Student: The target is UPF0125 protein F4219_06165, from a Gammaproteobacteria bacterium.

Target sequence: MRVNVVYAVVGQAWEVDLECPTGTRVIEAVELALEENEFKEVELKGEETFAVWNEVVRRSHVLQDGDRLEILRDLVVSPMERRRMYAKLNKPDPD

Starting antibody Fv: VH: QVQLQQSGPELVRPGASVKMSCKASGYNFTLYTMHWVKQRPGQALEWIGMIETDDEVETLNQKFRGKATLNVDKSSNTAYMQLSSLTSEDSAVYYCARSRALRFYWGQGTTLTVSS VL: DIQMTQSPASLSASVGETVTITCRASENIRNYLTWYQQKQGKSPQLLVYNANKLAEGVPSRFSGSGSGTQFSLKINSLQPEDFGGYFCQHNLAGPYTFGGGTKLEVK

Computed backbone of the complex, before any changes:
Amino acid sequence: MRVNVVYAVVGQAWEVDLECPTGTRVIEAVELALEENEFKEVELKGEETFAVWNEVVRRSHVLQDGDRLEILRDLVVSPMERRRMYAKLNKPDPD
Amino acid sequence: QVQLQQSGPELVRPGASVKMSCKASGYNFTLYTMHWVKQRPGQALEWIGMIETDDEVETLNQKFRGKATLNVDKSSNTAYMQLSSLTSEDSAVYYCARSRALRFYWGQGTTLTVSS
Amino acid sequence: DIQMTQSPASLSASVGETVTITCRASENIRNYLTWYQQKQGKSPQLLVYNANKLAEGVPSRFSGSGSGTQFSLKINSLQPEDFGGYFCQHNLAGPYTFGGGTKLEVK
């Protein structure tokens, strides 16, 4: 199963392709990505939001083949983009 | 300093249940997954399962479904594992371990002895 | 589940010798392999992560190699403190299974 993982901040992004078993969850893919050379400079701050195809997901979400997993830091995501993301879940912005 | 302080040794009878703890300090507890591992002498270590400390979702190795239950208490930075219907096969050292970037940092272990 | 096969199960060697321990995965785990050292009665300690990267504070006489399904831990010029248990673990996806372990004993 292939998953593309992106970590993005203002003006900079890191990206890596992973090959992992079927049934791999978001948190497992994030931890695998952090071991890749492409993510050598990446450090999670604990404020990140995880999204798959622009929809916010939990750490326990099961990934599908071809998914694009985005690690979004709230401090660097515009308020409009954040509202858009939570609106797709039919949930309020947690802030 | 990162520290995982596990509860003390347990001596229990077959058929009982036991609950052991793993108290975390020196890091943000909710940022890292907590794992549990079983070690019996002369056997390979066995991954029991893990729990996400932020949303409290448990994932168990199929071999331990019905045997182990994982919980956390975020207010005390403590992870728990309960083992049920104990048999002599459950006698082992049990470790909690925090993962970060696929690297385990281990607690000191809790020795469980199940004796008739 | 991914099975890890570790060999040898036990190994005798003298101080100053070079030894190699191997792990084989039942399927491709790329470089997602970790090596631990465990002294008698102690918790495991990280030695090598990502197949070939030394953990902080680990002496350079330790080295990891391999990718895919075949991996090795090499210890050059054994020191007295190197005797003990060694095991591998894959970190690709749960269940995160372990090799059977190797007991390294002084000859």
């Amino acid at each position: 199963m292939r998953v593309n993982v992106v970590y993005a901040v203002v003006g900079q992004a890191w990206e890596v392709d992973l090959e992992c078993p079927t049934g791999t969850r978001v948190i497992e893919a994030v931890e695998l990505a952090l071991e890749e050379n492409e993510f050598k400079e990446v450090e999670l701050k604990g404020e990140e939001t995880f999204a798959v195809w622009n929809e916010v997901v939990r750490r326990s979400h099961v990934l599908q083949d071809g998914d694009r997993l985005e690690i979004l830091r709230d401090l660097v995501v515009s308020p409009m983009e954040r509202r858009r993301m939570y609106a797709k879940l039919n949930k309020p912005d947690p802030d | 300093q990162v520290q995982l302080q596990q509860s003390g040794p347990e001596l229990v009878r077959p058929g009982a249940s036991v609950k052991m703890s793993c108290k975390a300090s020196g890091y943000n507890f909710t940022l890292y997954t907590m794992h549990w591992v079983k070690q019996r002498p002369g056997q390979a270590l066995e991954w029991i399962g893990m729990i996400e400390t932020d949303d409290e979702v448990e994932t168990l190795n199929q071999k331990f479904r019905g045997k182990a239950t994982l919980n956390v208490d975020k207010s005390s930075n403590t992870a728990y594992m309960q083992l049920s219907s104990l048999t002599s096969e459950d006698s082992a050292v049990y470790y909690c371990a925090r993962s970060r970037a696929l690297r385990f940092y281990w607690g000191q272990g809790t020795t469980l002895t199940v004796s008739s | 589940d991914i099975q890890m096969t570790q060999s040898p199960a036990s190994l005798s060697a003298s101080v100053g010798e070079t030894v190699t321990i191997t792990c084989r995965a039942s399927e491709n785990i790329r470089n997602y392999l970790t090596w631990y050292q465990q002294k008698q009665g102690k918790s495991p300690q990280l030695l090598v992560y990502n197949a070939n990267k030394l953990a902080e504070g680990v002496p350079s006489r330790f080295s990891g190699s391999g990718s895919g399904t075949q991996f090795s831990l090499k210890i050059n010029s054994l020191q007295p403190e190197d005797f003990g248990g060694y095991f591998c673990q894959h970190n690709l996806a749960g269940p995160y299974t372990f090799g059977g372990g190797t007991k390294l004993e002084v000859k």

All structures and effects on binding here are a model's predictions, plausible guesses rather than measurements.

With each chain numbered sequentially, and H: and L: marking the antibody's heavy and light chains, what does H:L102R/L:Y49V do?

Tutor: It ranks about level with the start, which remains the working design. In CDR-H3, H:Leu102 lies against target Glu31, Leu32 and Glu35; arginine keeps those contacts and adds a salt bridge to Glu35. The framework valine loses L:Tyr49's faint touch on that glutamate. Other contacts shift, and H:Thr59 loses its hydrogen bond to target Arg25, so gains and losses may cancel.

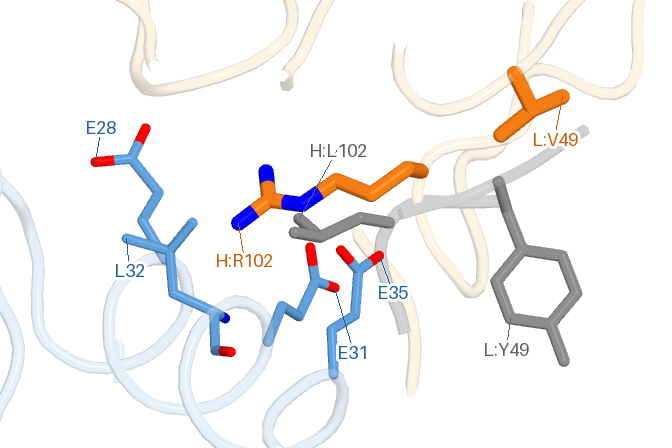
H:L102R/L:Y49V near target Glu28, Glu31, Leu32 and Glu35, with old side chains gray, new ones orange and target residues blue. These views use one predicted model apiece and draw its polar contacts as dashes; the text counts only contacts that most of the models share.

Student: What about L:L92A/L:A93K?

Tutor: Computed binding goes up, and this becomes the working design. In CDR-L3, L:Leu92 and L:Ala93 both rest on target Pro21, with the leucine also reaching target Leu32. Their replacements only graze the target around Pro21 and Thr22. Elsewhere, H:Thr30 gains a backbone hydrogen bond to target Arg59 and H:Leu31 meets target Leu44, while other heavy-chain contacts disappear. The antibody may settle differently, but the local contacts don't explain the gain, and neither edit can be credited alone.

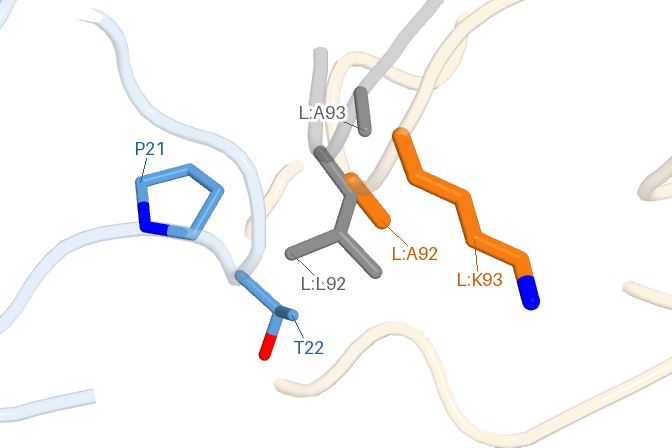
L:L92A/L:A93K beside target Pro21 and Thr22, with the old binder laid onto the new pose.

Student: And H:D55E/H:L102I/L:Y32N?

Tutor: That ranks far lower and is dropped. In the working design, H:Asp55 hydrogen-bonds to target Ser60 and the backbone at Arg59 and Ser60. L:Tyr32 bonds to the backbone of target Cys20 and covers Pro21, while H:Leu102 just brushes target Glu28. The variant cannot be placed reliably. Lengthening the aspartate or removing the ring could spoil those contacts, but the trial doesn't separate the edits.

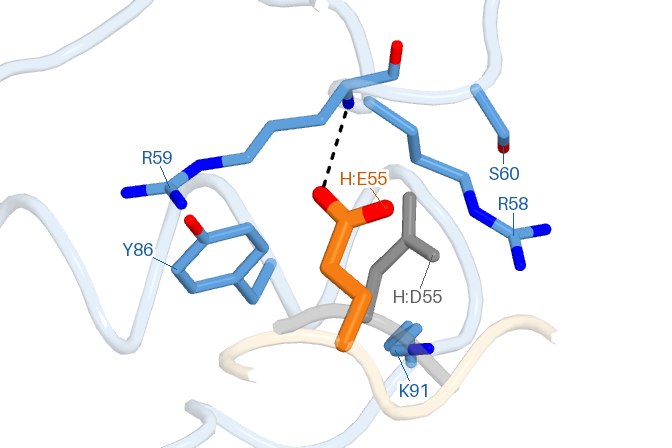
H:D55E with target residues including Arg58, Arg59 and Ser60.

Student: How does H:D54N/H:R103P fare?

Tutor: It is computed to be strongly unfavorable, so neither edit stays. H:Asp54 forms a salt bridge with target Arg59, and H:Arg103 another with target Glu35. Both antibody charges vanish, and proline may also distort CDR-H3. With no dependable model of the new complex, any of these could be responsible.

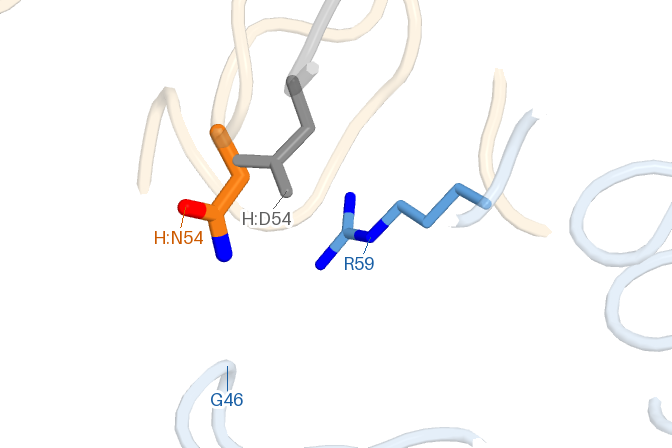
H:D54N near target Gly46 and Arg59.

Student: What happens with H:Y32K/H:L102K?

Tutor: Computed binding goes down sharply, and the working design stands. H:Tyr32 and H:Leu102 only skim target Glu31 and Glu28, respectively, and the variant has no trustworthy bound arrangement. Such light contacts don't explain the drop, though nearby acids evidently don't guarantee that lysines will suit.

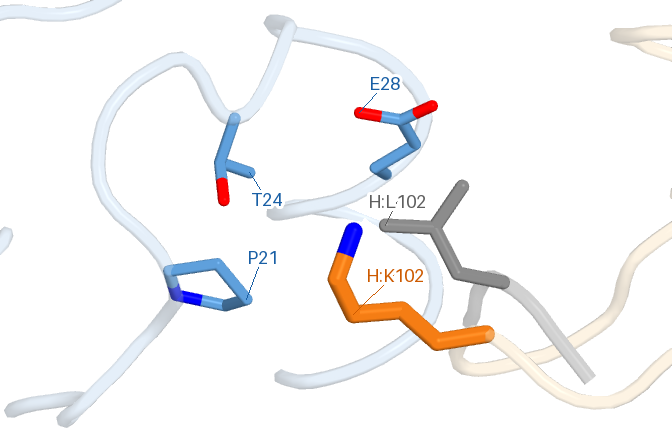
H:L102K laid onto the earlier design's pose, beside target Pro21, Thr24 and Glu28.

Student: And H:E52D?

Tutor: The ranking hardly moves, so H:Glu52 stays. This CDR-H2 residue leans on target Arg59. The shorter aspartate keeps that contact and adds a salt bridge, whose benefit may be offset by the cost of stripping water from the charges.

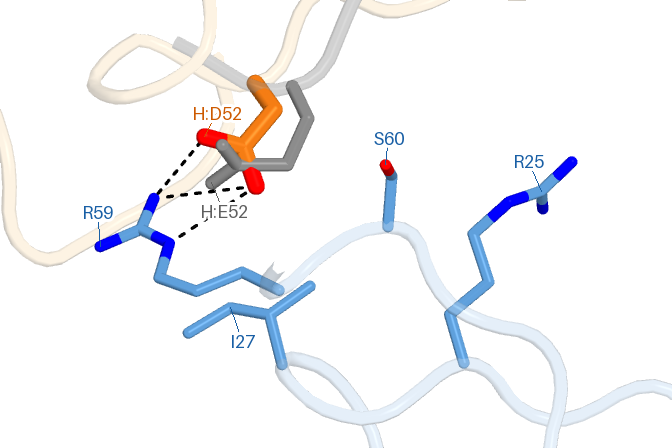
H:E52D among target Arg25, Ile27, Arg59 and Ser60.

Student: What does H:L31S do?

Tutor: It ranks much lower and is discarded. H:Leu31, in CDR-H1, sits against target Leu44, whereas the serine variant yields no convincing complex. A small polar side chain probably cannot replace that hydrophobic contact.

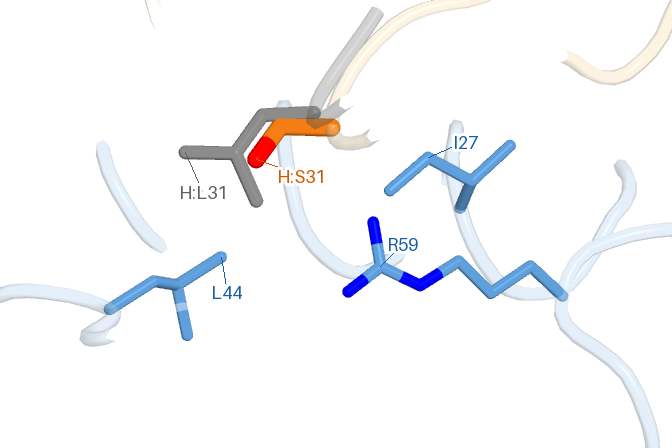
H:L31S laid onto the earlier design's pose, near target Ile27, Leu44 and Arg59.

Student: How about H:R100E?

Tutor: Computed binding goes down steeply, so the edit is not kept. H:Arg100, in CDR-H3, makes a salt bridge with target Glu35. The variant's placement is uncertain, but reversing the charge plausibly turns attraction into repulsion beside this acidic helix.

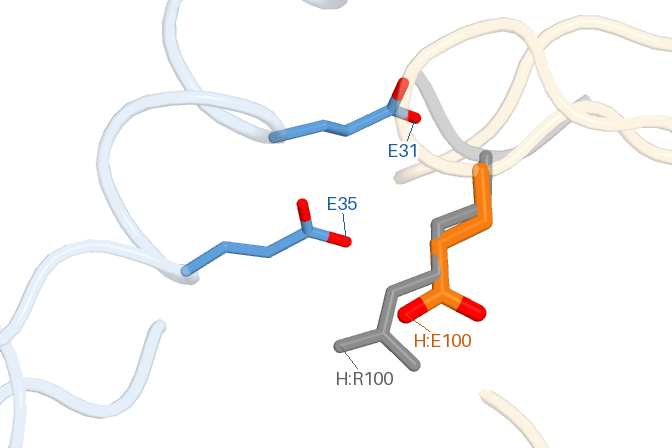
H:R100E laid onto the earlier design's pose, near target Glu31 and Glu35.

Student: And H:V57R?

Tutor: This is computed to be unfavorable, and valine remains. H:Val57, in CDR-H2, rests on target Ser60. Arginine instead lies against target Arg58, bringing positive charges together, while H:Glu52 loses its packing against target Arg59. Repulsion is a likely contributor.

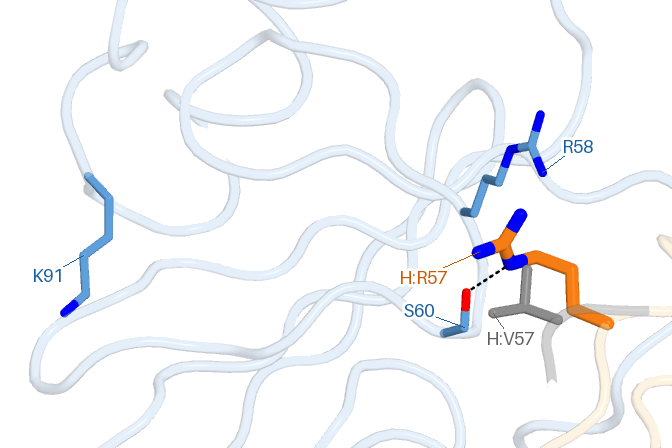
H:V57R with target Arg58, Ser60 and Lys91.

Student: What comes of L:A92W?

Tutor: Computed binding is essentially unchanged, so alanine stays. L:Ala92 scarcely reaches target Pro21 and Thr22, while tryptophan presses against Cys20 and Pro21. H:Leu31 also gains a backbone hydrogen bond to target Arg59, and H:Arg100 a salt bridge to target Glu43. Why these additions bring no benefit is unclear.

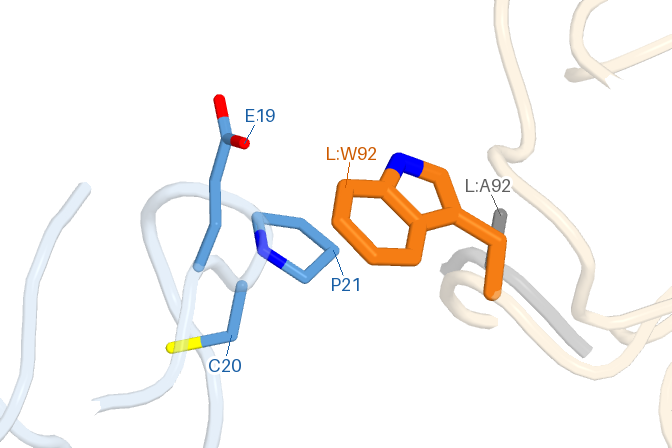
L:A92W beside target Glu19, Cys20 and Pro21, with the old binder laid onto the new pose.

Student: What about H:L102F?

Tutor: It ranks far higher and becomes the working design. Where leucine only brushes target Glu28, phenylalanine nestles against target Pro21, Glu28 and Leu32. Its broad, flat ring seems to fill a partly hydrophobic space between the target's loop and helix. The earlier arginine, isoleucine and lysine all lack such a ring, although each came with other edits.

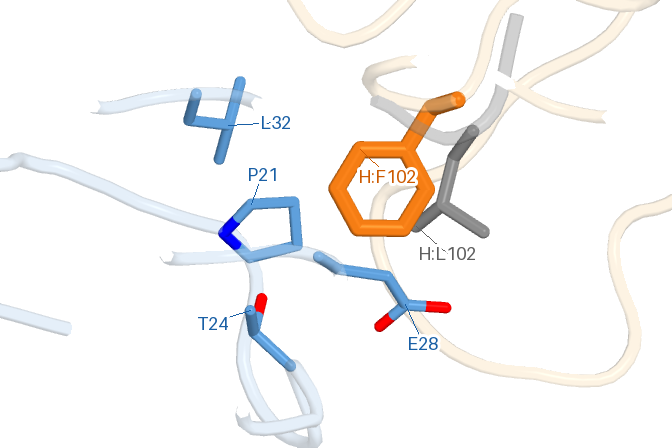
H:L102F among target Pro21, Thr24, Glu28 and Leu32.

Student: And H:L31M/H:R100V/L:N91Y?

Tutor: The combination is computed to be favorable, and all three edits carry forward. H:Met31 lightly touches target Ile27, Glu31, Leu44 and Arg59, much as leucine does by this stage. H:Arg100 has already lost its salt bridge and merely grazes target Glu31, as does valine, which may explain why a neutral residue is tolerated. L:Tyr91 sits firmly on target Pro21, which asparagine hardly reaches. Meanwhile, H:Tyr32 loses its packing on target Glu31, and H:Asp54 its salt bridge to target Arg59. The new ring is a plausible contributor, but its effect isn't isolated.

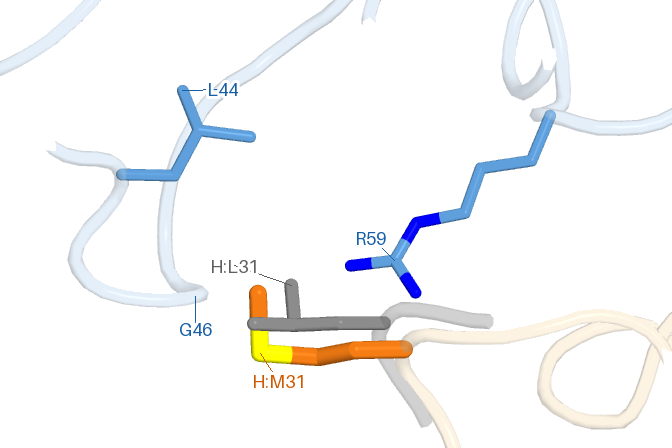
H:L31M near target Leu44, Gly46 and Arg59.

Student: How does H:T33Y/H:V57I fare?

Tutor: Computed binding goes down a long way, and both edits are dropped. H:Thr33, in CDR-H1, lies against target Arg25 and hydrogen-bonds to it, while H:Val57 contacts target Ser60. No reliable complex emerges for the variant. Either larger side chain might crowd the interface.

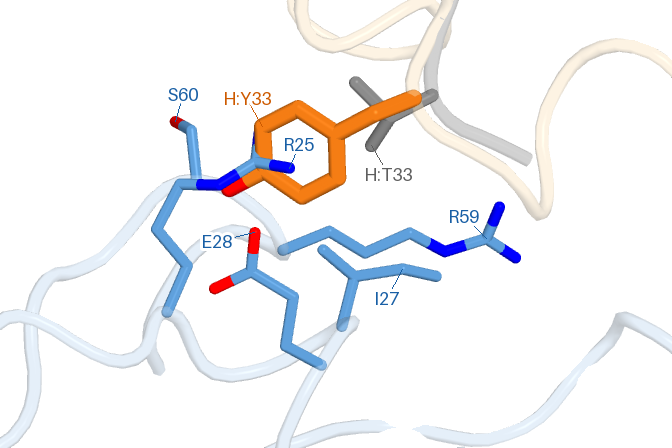
H:T33Y laid onto the earlier design's pose, among target Arg25, Ile27, Glu28, Arg59 and Ser60.

Student: What does L:Y91R do?

Tutor: It ranks far lower, so tyrosine stays. The ring's contact with target Pro21 disappears, and arginine finds no lasting partner. H:Glu52 trades packing on target Arg59 for a salt bridge with Arg25, H:Asp55 loses its bond to the backbone of target Ser60, and H:Ala101 leaves target Leu32. This suggests the tyrosine helps seat the wider interface.

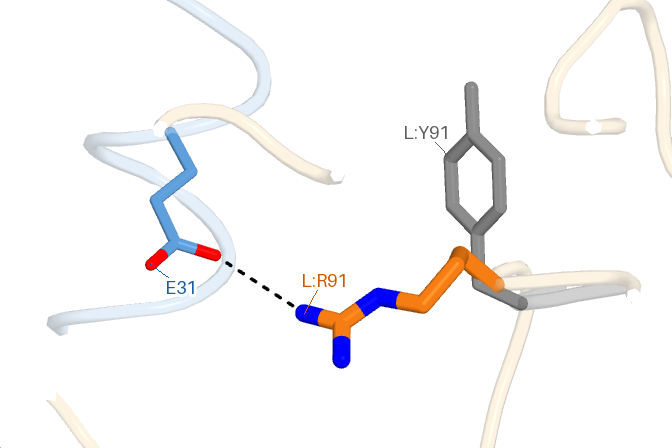
L:Y91R with target Glu31, the old binder laid onto the new pose.

Student: And H:T33V?

Tutor: Computed binding goes down, and threonine is retained. Valine is similar in size but lacks the hydroxyl; it loses both the hydrogen bond and the packing with target Arg25, and only skims Ile27. Gains elsewhere, including a hydrogen bond from H:Thr59 to that same arginine, apparently don't compensate. The hydroxyl therefore seems to matter.

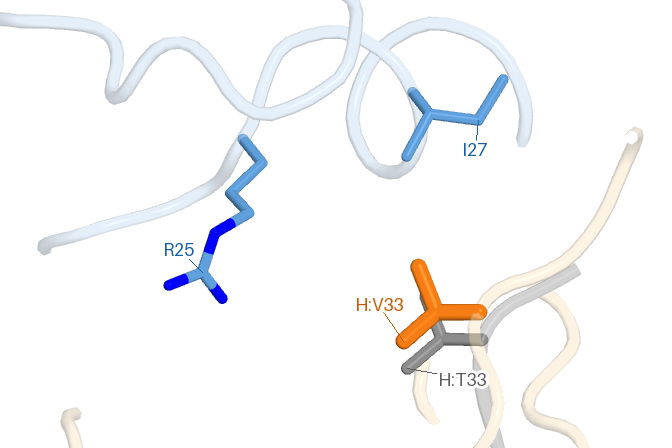
H:T33V beside target Arg25 and Ile27.

Student: Which design is best overall?

Tutor: The one carrying H:L31M/H:R100V/H:L102F/L:N91Y/L:L92A/L:A93K. It ranks far higher than the start, and its interface is predicted with confidence.

Final sequence: VH: QVQLQQSGPELVRPGASVKMSCKASGYNFTMYTMHWVKQRPGQALEWIGMIETDDEVETLNQKFRGKATLNVDKSSNTAYMQLSSLTSEDSAVYYCARSVAFRFYWGQGTTLTVSS VL: DIQMTQSPASLSASVGETVTITCRASENIRNYLTWYQQKQGKSPQLLVYNANKLAEGVPSRFSGSGSGTQFSLKINSLQPEDFGGYFCQHYAKGPYTFGGGTKLEVK

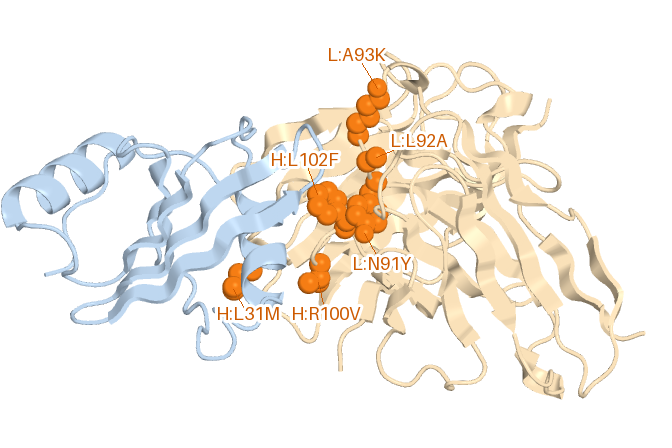
The whole final complex, with the target pale blue, the binder pale orange and side chains that differ from the start as orange spheres.

Student: So what does this target want from a binder?

Tutor: The predictions favor aromatic rings around target Pro21. H:Phe102 has the clearest support and also reaches target Thr24, Glu28 and Leu32. L:Tyr91 and L:Tyr32 join it, the latter hydrogen-bonding to the backbone of target Cys20.

They also favor a small hydroxyl-bearing residue, H:Thr33, at target Arg25, and a sizeable hydrophobic one at H:31, near target Leu44. The best design faces the target's Arg58 to Ser60 loop with acidic H:Glu52, H:Asp54 and H:Asp55 plus compact H:Val57. It meets the target helix through H:Ala101 on Glu31 and Leu32, and H:Arg103 paired with Glu35, though several of these residues are never tested alone.

The predictions argue against positive charge at H:57, negative charge at H:100, serine at H:31, arginine at L:91 and losing the hydroxyl at H:33. An extra salt bridge or more contact does not by itself raise computed binding.